User: The target is a CobQ/CobB/MinD/ParA nucleotide binding domain-containing protein from Cyanobacteriota.

Target sequence: MIVSFTNQKGGVGKSTAAVHMTYWLNQRGSALLVDSDAQQSSSTWLKNLNLPYQIISDPEELFETLPALVQQYSAIVIDGPGSLSEVTKAILARSDLALVPCQPSGLDLHSSSKILRFIRHAQELRGGMPKAAMFLSRATKGTVLLQESREVLKGNPFPLLSTTIYQRQCLADAPGQEKTVFQMSGAAAKEAAKDYESLFKESLEVLNDRIKA

Starting minibinder: SKYSNAEYRAMAKAYKKGRQAVRKKYIKVMARLNKAVADGDKKAAKKNLRLALLLIKIVFDLASREDDPLDNI

All structures and outcomes here are computed predictions, with no experiment to confirm them. What does I56W do in the binder's second helix?

Expert: This variant ranks lower than the starting design. Binder Ile56 rests against target Phe63, Lys89 and Ala93. Tryptophan leaves Lys89 and reaches target Ala122, Leu125 and Arg126, while binder Phe60 loses its own contact with Ala122. The large indole probably crowds a space the two binder residues share.

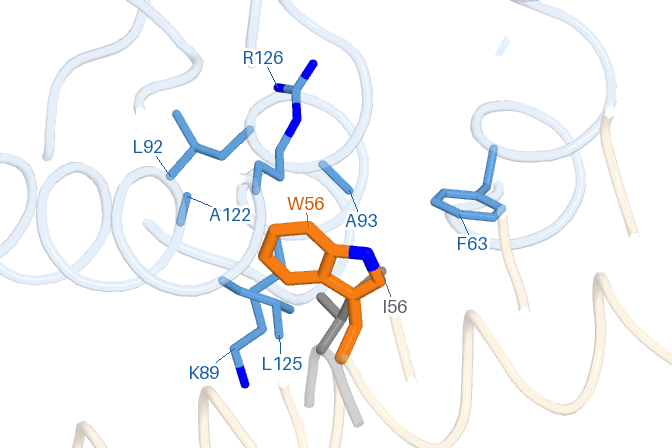
I56W near target Phe63, Lys89, Ala93, Ala122 and Leu125, with the old side chain gray, the new one orange and target residues blue. Here and below, any dashes link polar atoms that lie close in one sampled model; the text goes by what most predictions agree on, which may be fewer bonds.

User: What about A63G, further along that helix?

Expert: A63G is a better predicted binder and becomes the parent sequence. Alanine touches target Phe118 and His121 and makes a backbone hydrogen bond to target Arg117. Glycine gives up that packing and bonds to His121 instead. Elsewhere, binder Arg23 gains a hydrogen bond to the target Leu125 backbone, binder Lys46 a salt bridge with target Glu64, and binder Asp67 a contact with Arg117. Removing the methyl group may let the helices settle more comfortably.

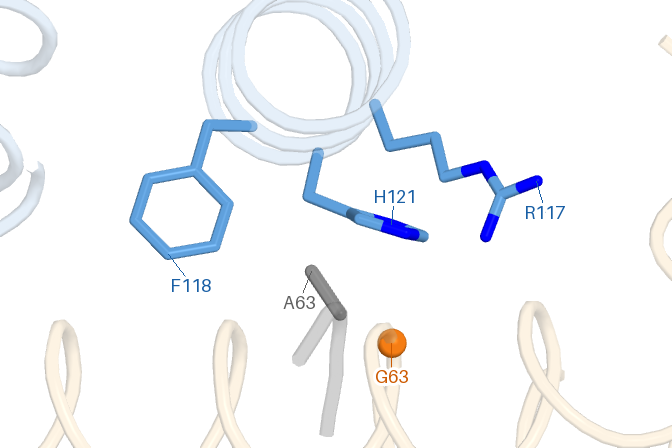
A63G beside target Arg117, Phe118 and His121.

User: How does L33Y, in the first helix, compare with this parent?

Expert: It ranks about the same, so it is not kept. Leucine only grazes target Phe63 and Arg94, and tyrosine likewise brushes target Glu64 and Arg94. This looks like a rim position with room for a ring but little use for one.

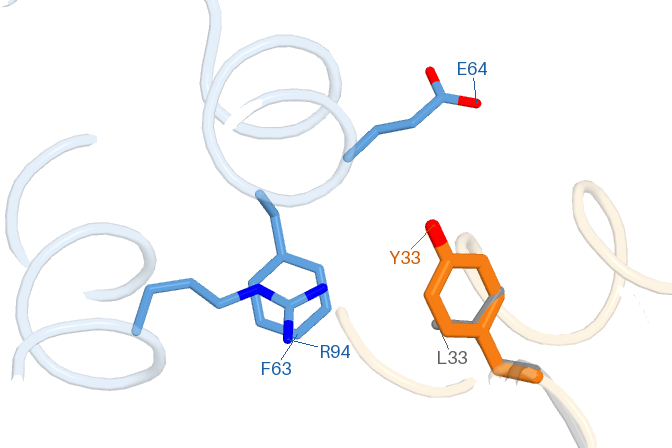
L33Y with target Phe63, Glu64 and Arg94.

User: And R23K, also in the first helix?

Expert: Predicted binding is essentially unchanged, and arginine stays. Lysine still lies against target Leu125 and hydrogen bonds to the backbone of target Glu124, though the bond to the Leu125 backbone goes. Either long, positive side chain seems adequate here.

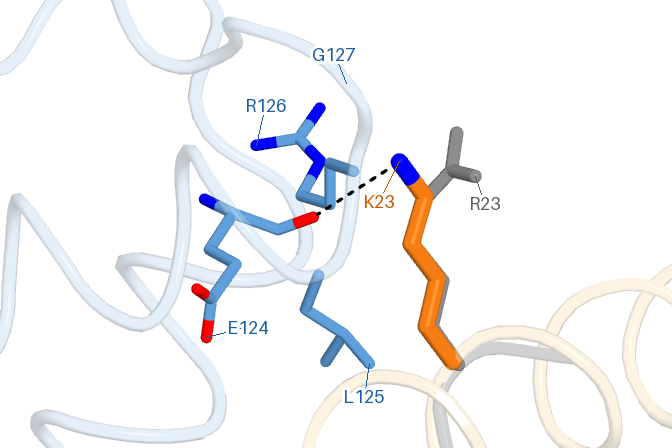
R23K alongside target Glu124, Leu125, Arg126 and Gly127.

User: What happens with I73W at the binder's C-terminus?

Expert: The variant ranks level with the parent sequence and is set aside. Neither residue makes a lasting contact with the target from this loop, so the added aromatic surface apparently has nothing to bury against.

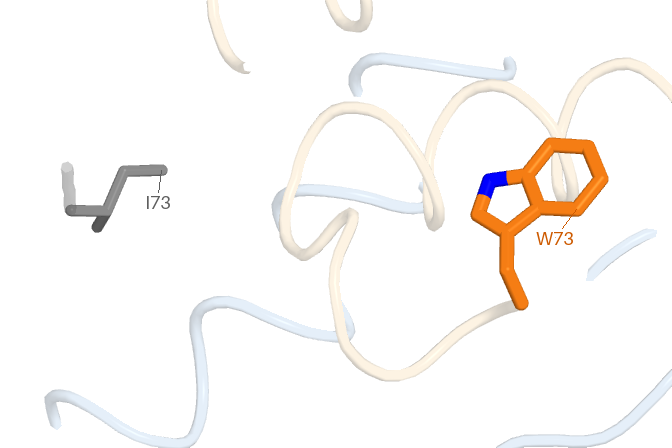
I73W with the old binder overlaid on the new pose and no target residue near enough to draw.

User: What does D67S do, late in the second helix?

Expert: It makes no clear difference in silico, and aspartate remains. Binder Asp67 leans on target Arg117 and hydrogen bonds to target His121, whereas serine only skims Arg117. Those interactions look useful in the structure but appear dispensable in this parent.

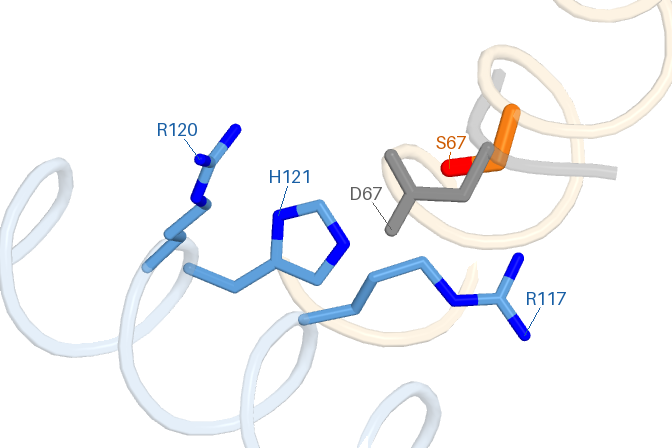
D67S near target Arg117, Arg120 and His121.

User: How about L49P, earlier in the same helix?

Expert: L49P is predicted to bind far more weakly. Leucine sits against target Glu60, Phe63 and Glu64. Proline no longer reaches Glu60, and binder Lys46 loses its salt bridges to both glutamates. New contacts from the binder's first helix to target Pro67 and Arg94 do not compensate. Proline lacks the backbone NH that helical hydrogen bonding needs, so it probably distorts this stretch.

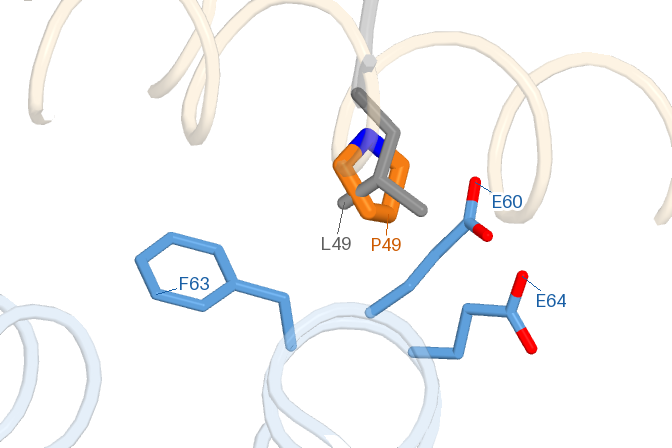
L49P with target Glu60, Phe63 and Glu64.

User: What is the result for F60V in the second helix?

Expert: It is a much poorer predicted binder. Phenylalanine spans target Lys89, Leu92, Phe118 and Ala122, while valine keeps only Lys89 and Phe118. Valine is probably too short to fill this largely nonpolar site, and its branching next to the backbone is also less suited to a helix.

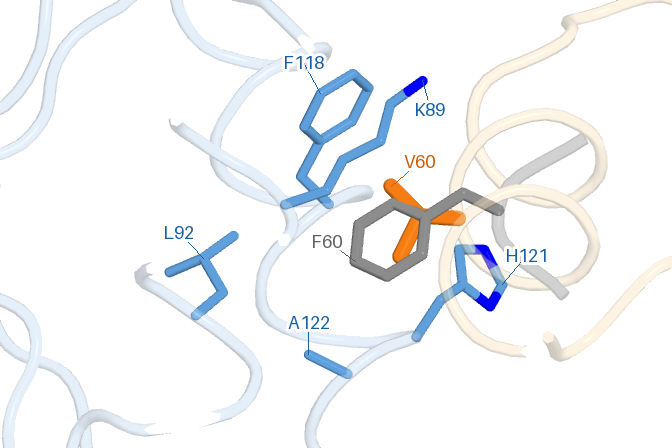
F60V among target Lys89, Leu92, Phe118, His121 and Ala122.

User: And F60L at the same position?

Expert: This one performs on a par with the parent in silico, so phenylalanine is retained. Leucine loses target Leu92 but holds target Lys89, Phe118 and Ala122 and adds His121. Set beside valine, it suggests that hydrophobic reach matters more here than an aromatic ring.

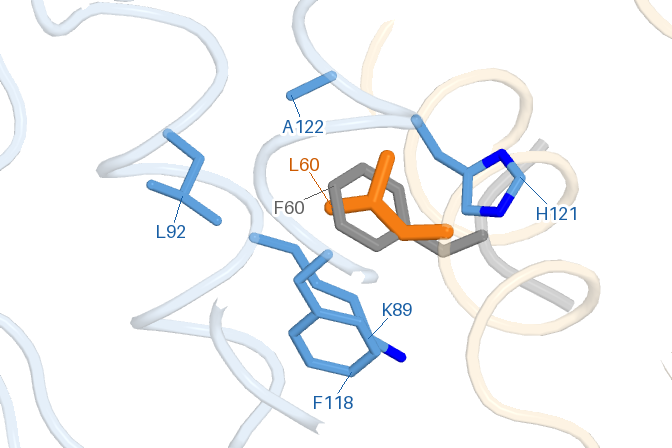
F60L among target Lys89, Leu92, Phe118, His121 and Ala122.

User: What does Y26I do in the first helix?

Expert: It ranks far lower. Binder Tyr26 lies against target Leu125, and with isoleucine the binder has no reliably predicted placement, leaving no new contacts to interpret. Hydrophobic character alone seems insufficient at this position.

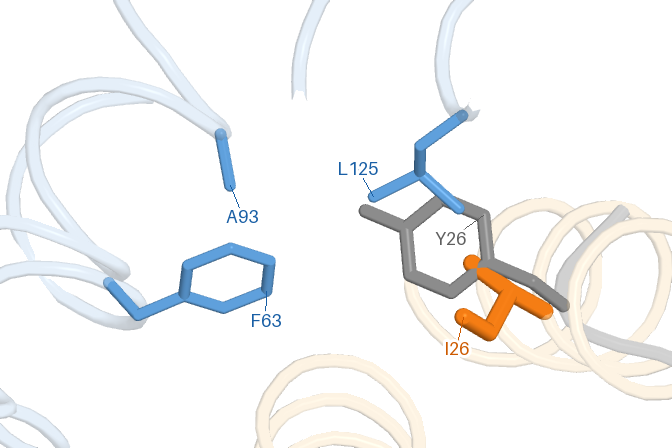
Y26I with target Phe63, Ala93 and Leu125.

User: How does M30Y fare, one helical turn along?

Expert: M30Y underperforms in silico. Methionine nestles against target Phe63, and tyrosine exchanges that contact for a hydrogen bond to target Arg94. Flexible nonpolar packing on the ring is probably worth more than a polar bond that must compete with water.

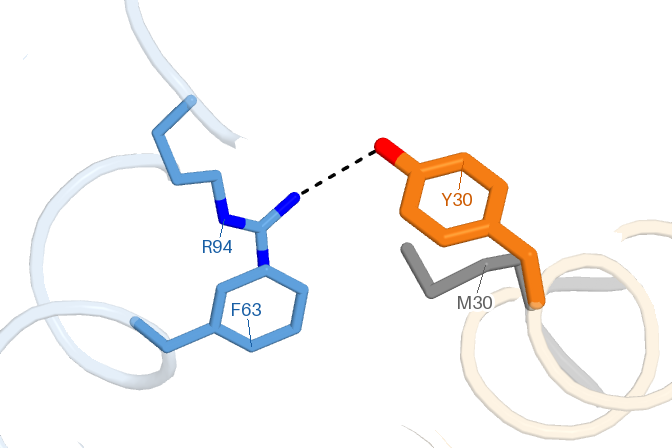
M30Y beside target Phe63 and Arg94.

User: What about I56Y?

Expert: It is expected to be a much weaker binder. Isoleucine fits against target Phe63, Lys89 and Ala93, but tyrosine yields no trustworthy bound arrangement. Together with the tryptophan variant, this suggests that the site suits a compact aliphatic side chain better than a large aromatic one.

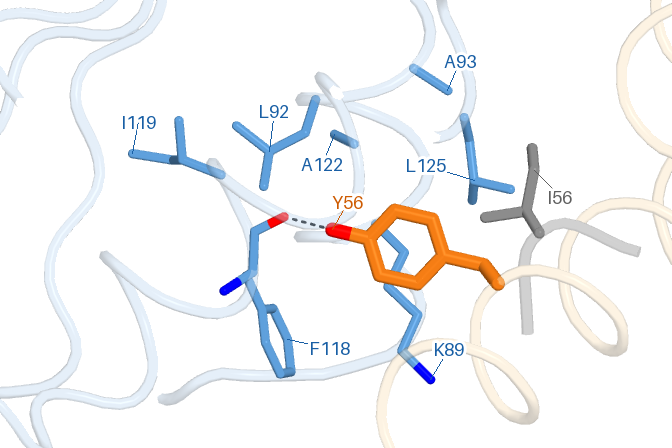
I56Y near target Lys89, Leu92, Ala93, Phe118 and Ala122.

User: And the mutation F60D?

Expert: The variant ranks far below the parent sequence. Phenylalanine's contacts with target Lys89, Leu92, Phe118 and Ala122 give way to an uncertain complex. Aspartate is short, like valine, and also charged. Burying that charge is likely costly even with target Lys89 nearby.

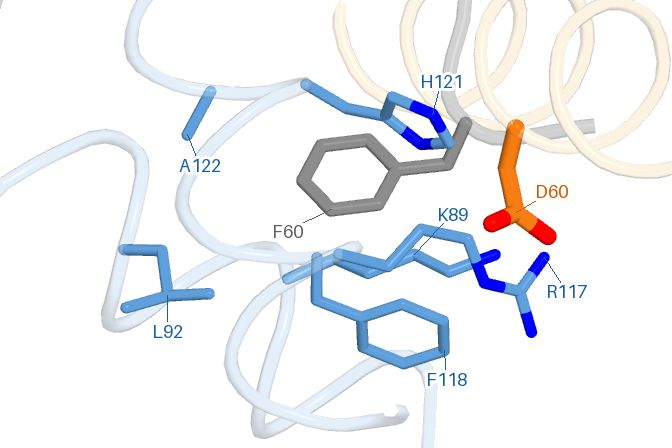
F60D with target Lys89, Leu92, Arg117, Phe118, His121 and Ala122.

User: What happens with Y26Q?

Expert: Predicted binding is much weaker, and the binder cannot be placed with confidence. Glutamine can hydrogen bond, as tyrosine can, but its polar amide is probably a poor replacement for a broad ring against target Leu125.

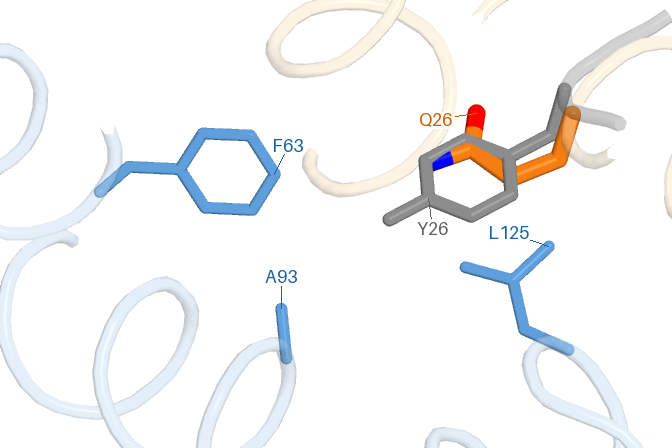
Y26Q near target Phe63, Ala93 and Leu125.

User: How about Y26V?

Expert: It underperforms heavily in silico. No dependable structure emerges to show what replaces tyrosine's contact with target Leu125. Since isoleucine, glutamine and valine all fare alike, the size or flat shape of the ring likely matters. These variants do not separate the ring's role from that of its hydroxyl.

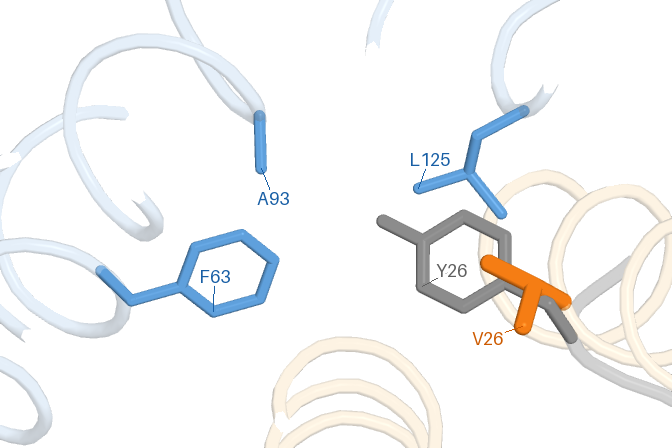
Y26V beside target Phe63, Ala93 and Leu125.

User: What does Y15I do, earlier in the first helix?

Expert: The ranking hardly moves, and tyrosine stays. Neither residue engages the target consistently, and the shifts in polar contacts elsewhere have no clear net effect. The substitution that is so costly at binder position 26 is tolerated here, presumably because this site lies outside the interface.

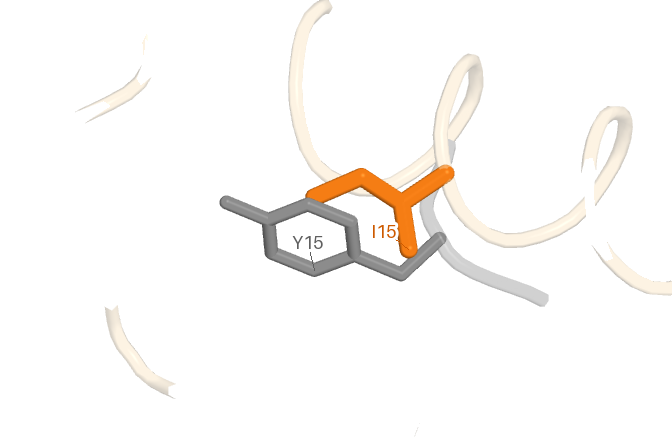
Y15I, with no target residue close enough to show.

User: And P69A, near the end of the second helix?

Expert: P69A is predicted to bind much more tightly and becomes the parent sequence. Neither proline nor alanine has a steady contact with the target. Binder Lys57 gains contact with target Glu86, and binder Phe60 gains target His121 while losing Leu92, but these small shifts do not explain so large an effect. Replacing proline may allow a more regular helix, steadying the segment that faces target Arg117, Arg120 and His121.

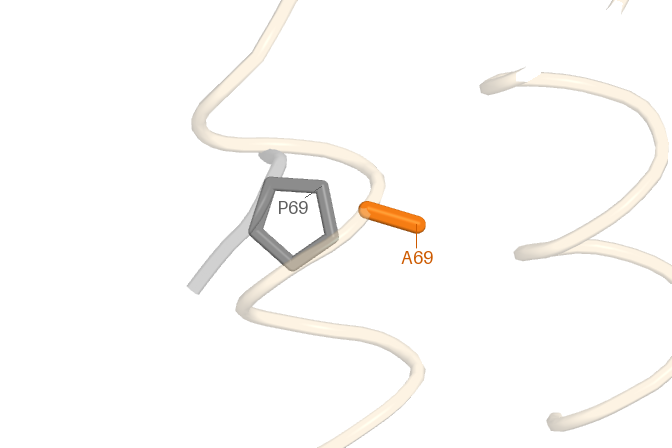
P69A, with no target residue within drawing distance.

User: Which design is best overall?

Expert: The A63G/P69A variant, which ranks far higher than the starting design and has a confidently predicted interface.

Final sequence: SKYSNAEYRAMAKAYKKGRQAVRKKYIKVMARLNKAVADGDKKAAKKNLRLALLLIKIVFDLGSREDDALDNI

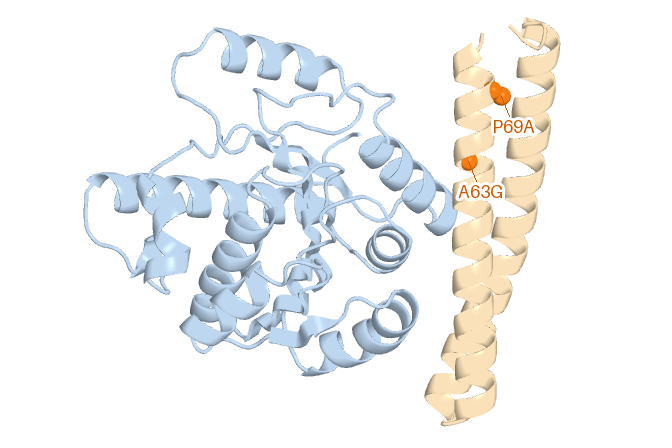
The whole final complex, with the target pale blue, the binder pale orange and the A63G/P69A changes as orange spheres.

User: What does this target want from a binder?

Expert: The predictions favor two helices presenting a well-fitted hydrophobic face. On the binder, that means tyrosine at position 26 against target Leu125, a flexible nonpolar residue such as Met30 against target Phe63, and compact Ile56 against target Phe63 and Ala93. Binder Leu49 and Leu53 also cover target Phe63, although Leu53 is never varied. Binder position 60 calls for a hydrophobic side chain long enough to reach target Phe118 and Ala122, either phenylalanine or leucine.

Complementary charges surround this core in the final model. Binder Lys46 and Arg50 meet the acidic patch at target Glu60 and Glu64, binder Arg19 pairs with target Glu124, and binder Asp67 and Asp71 meet the basic patch at target Arg117 and Arg120. Their individual value is less certain, since serine can replace binder Asp67 in the A63G parent. Binder position 23 accepts arginine or lysine, and positions 15, 33 and 73 tolerate the mutations tried.

The predictions also favor glycine at binder position 63 and alanine at 69, changes that probably act through backbone shape and fit. They disfavor proline at 49 or 69, large aromatics at 56, tyrosine at 30, short or acidic residues at 60, and smaller nonaromatic residues at 26.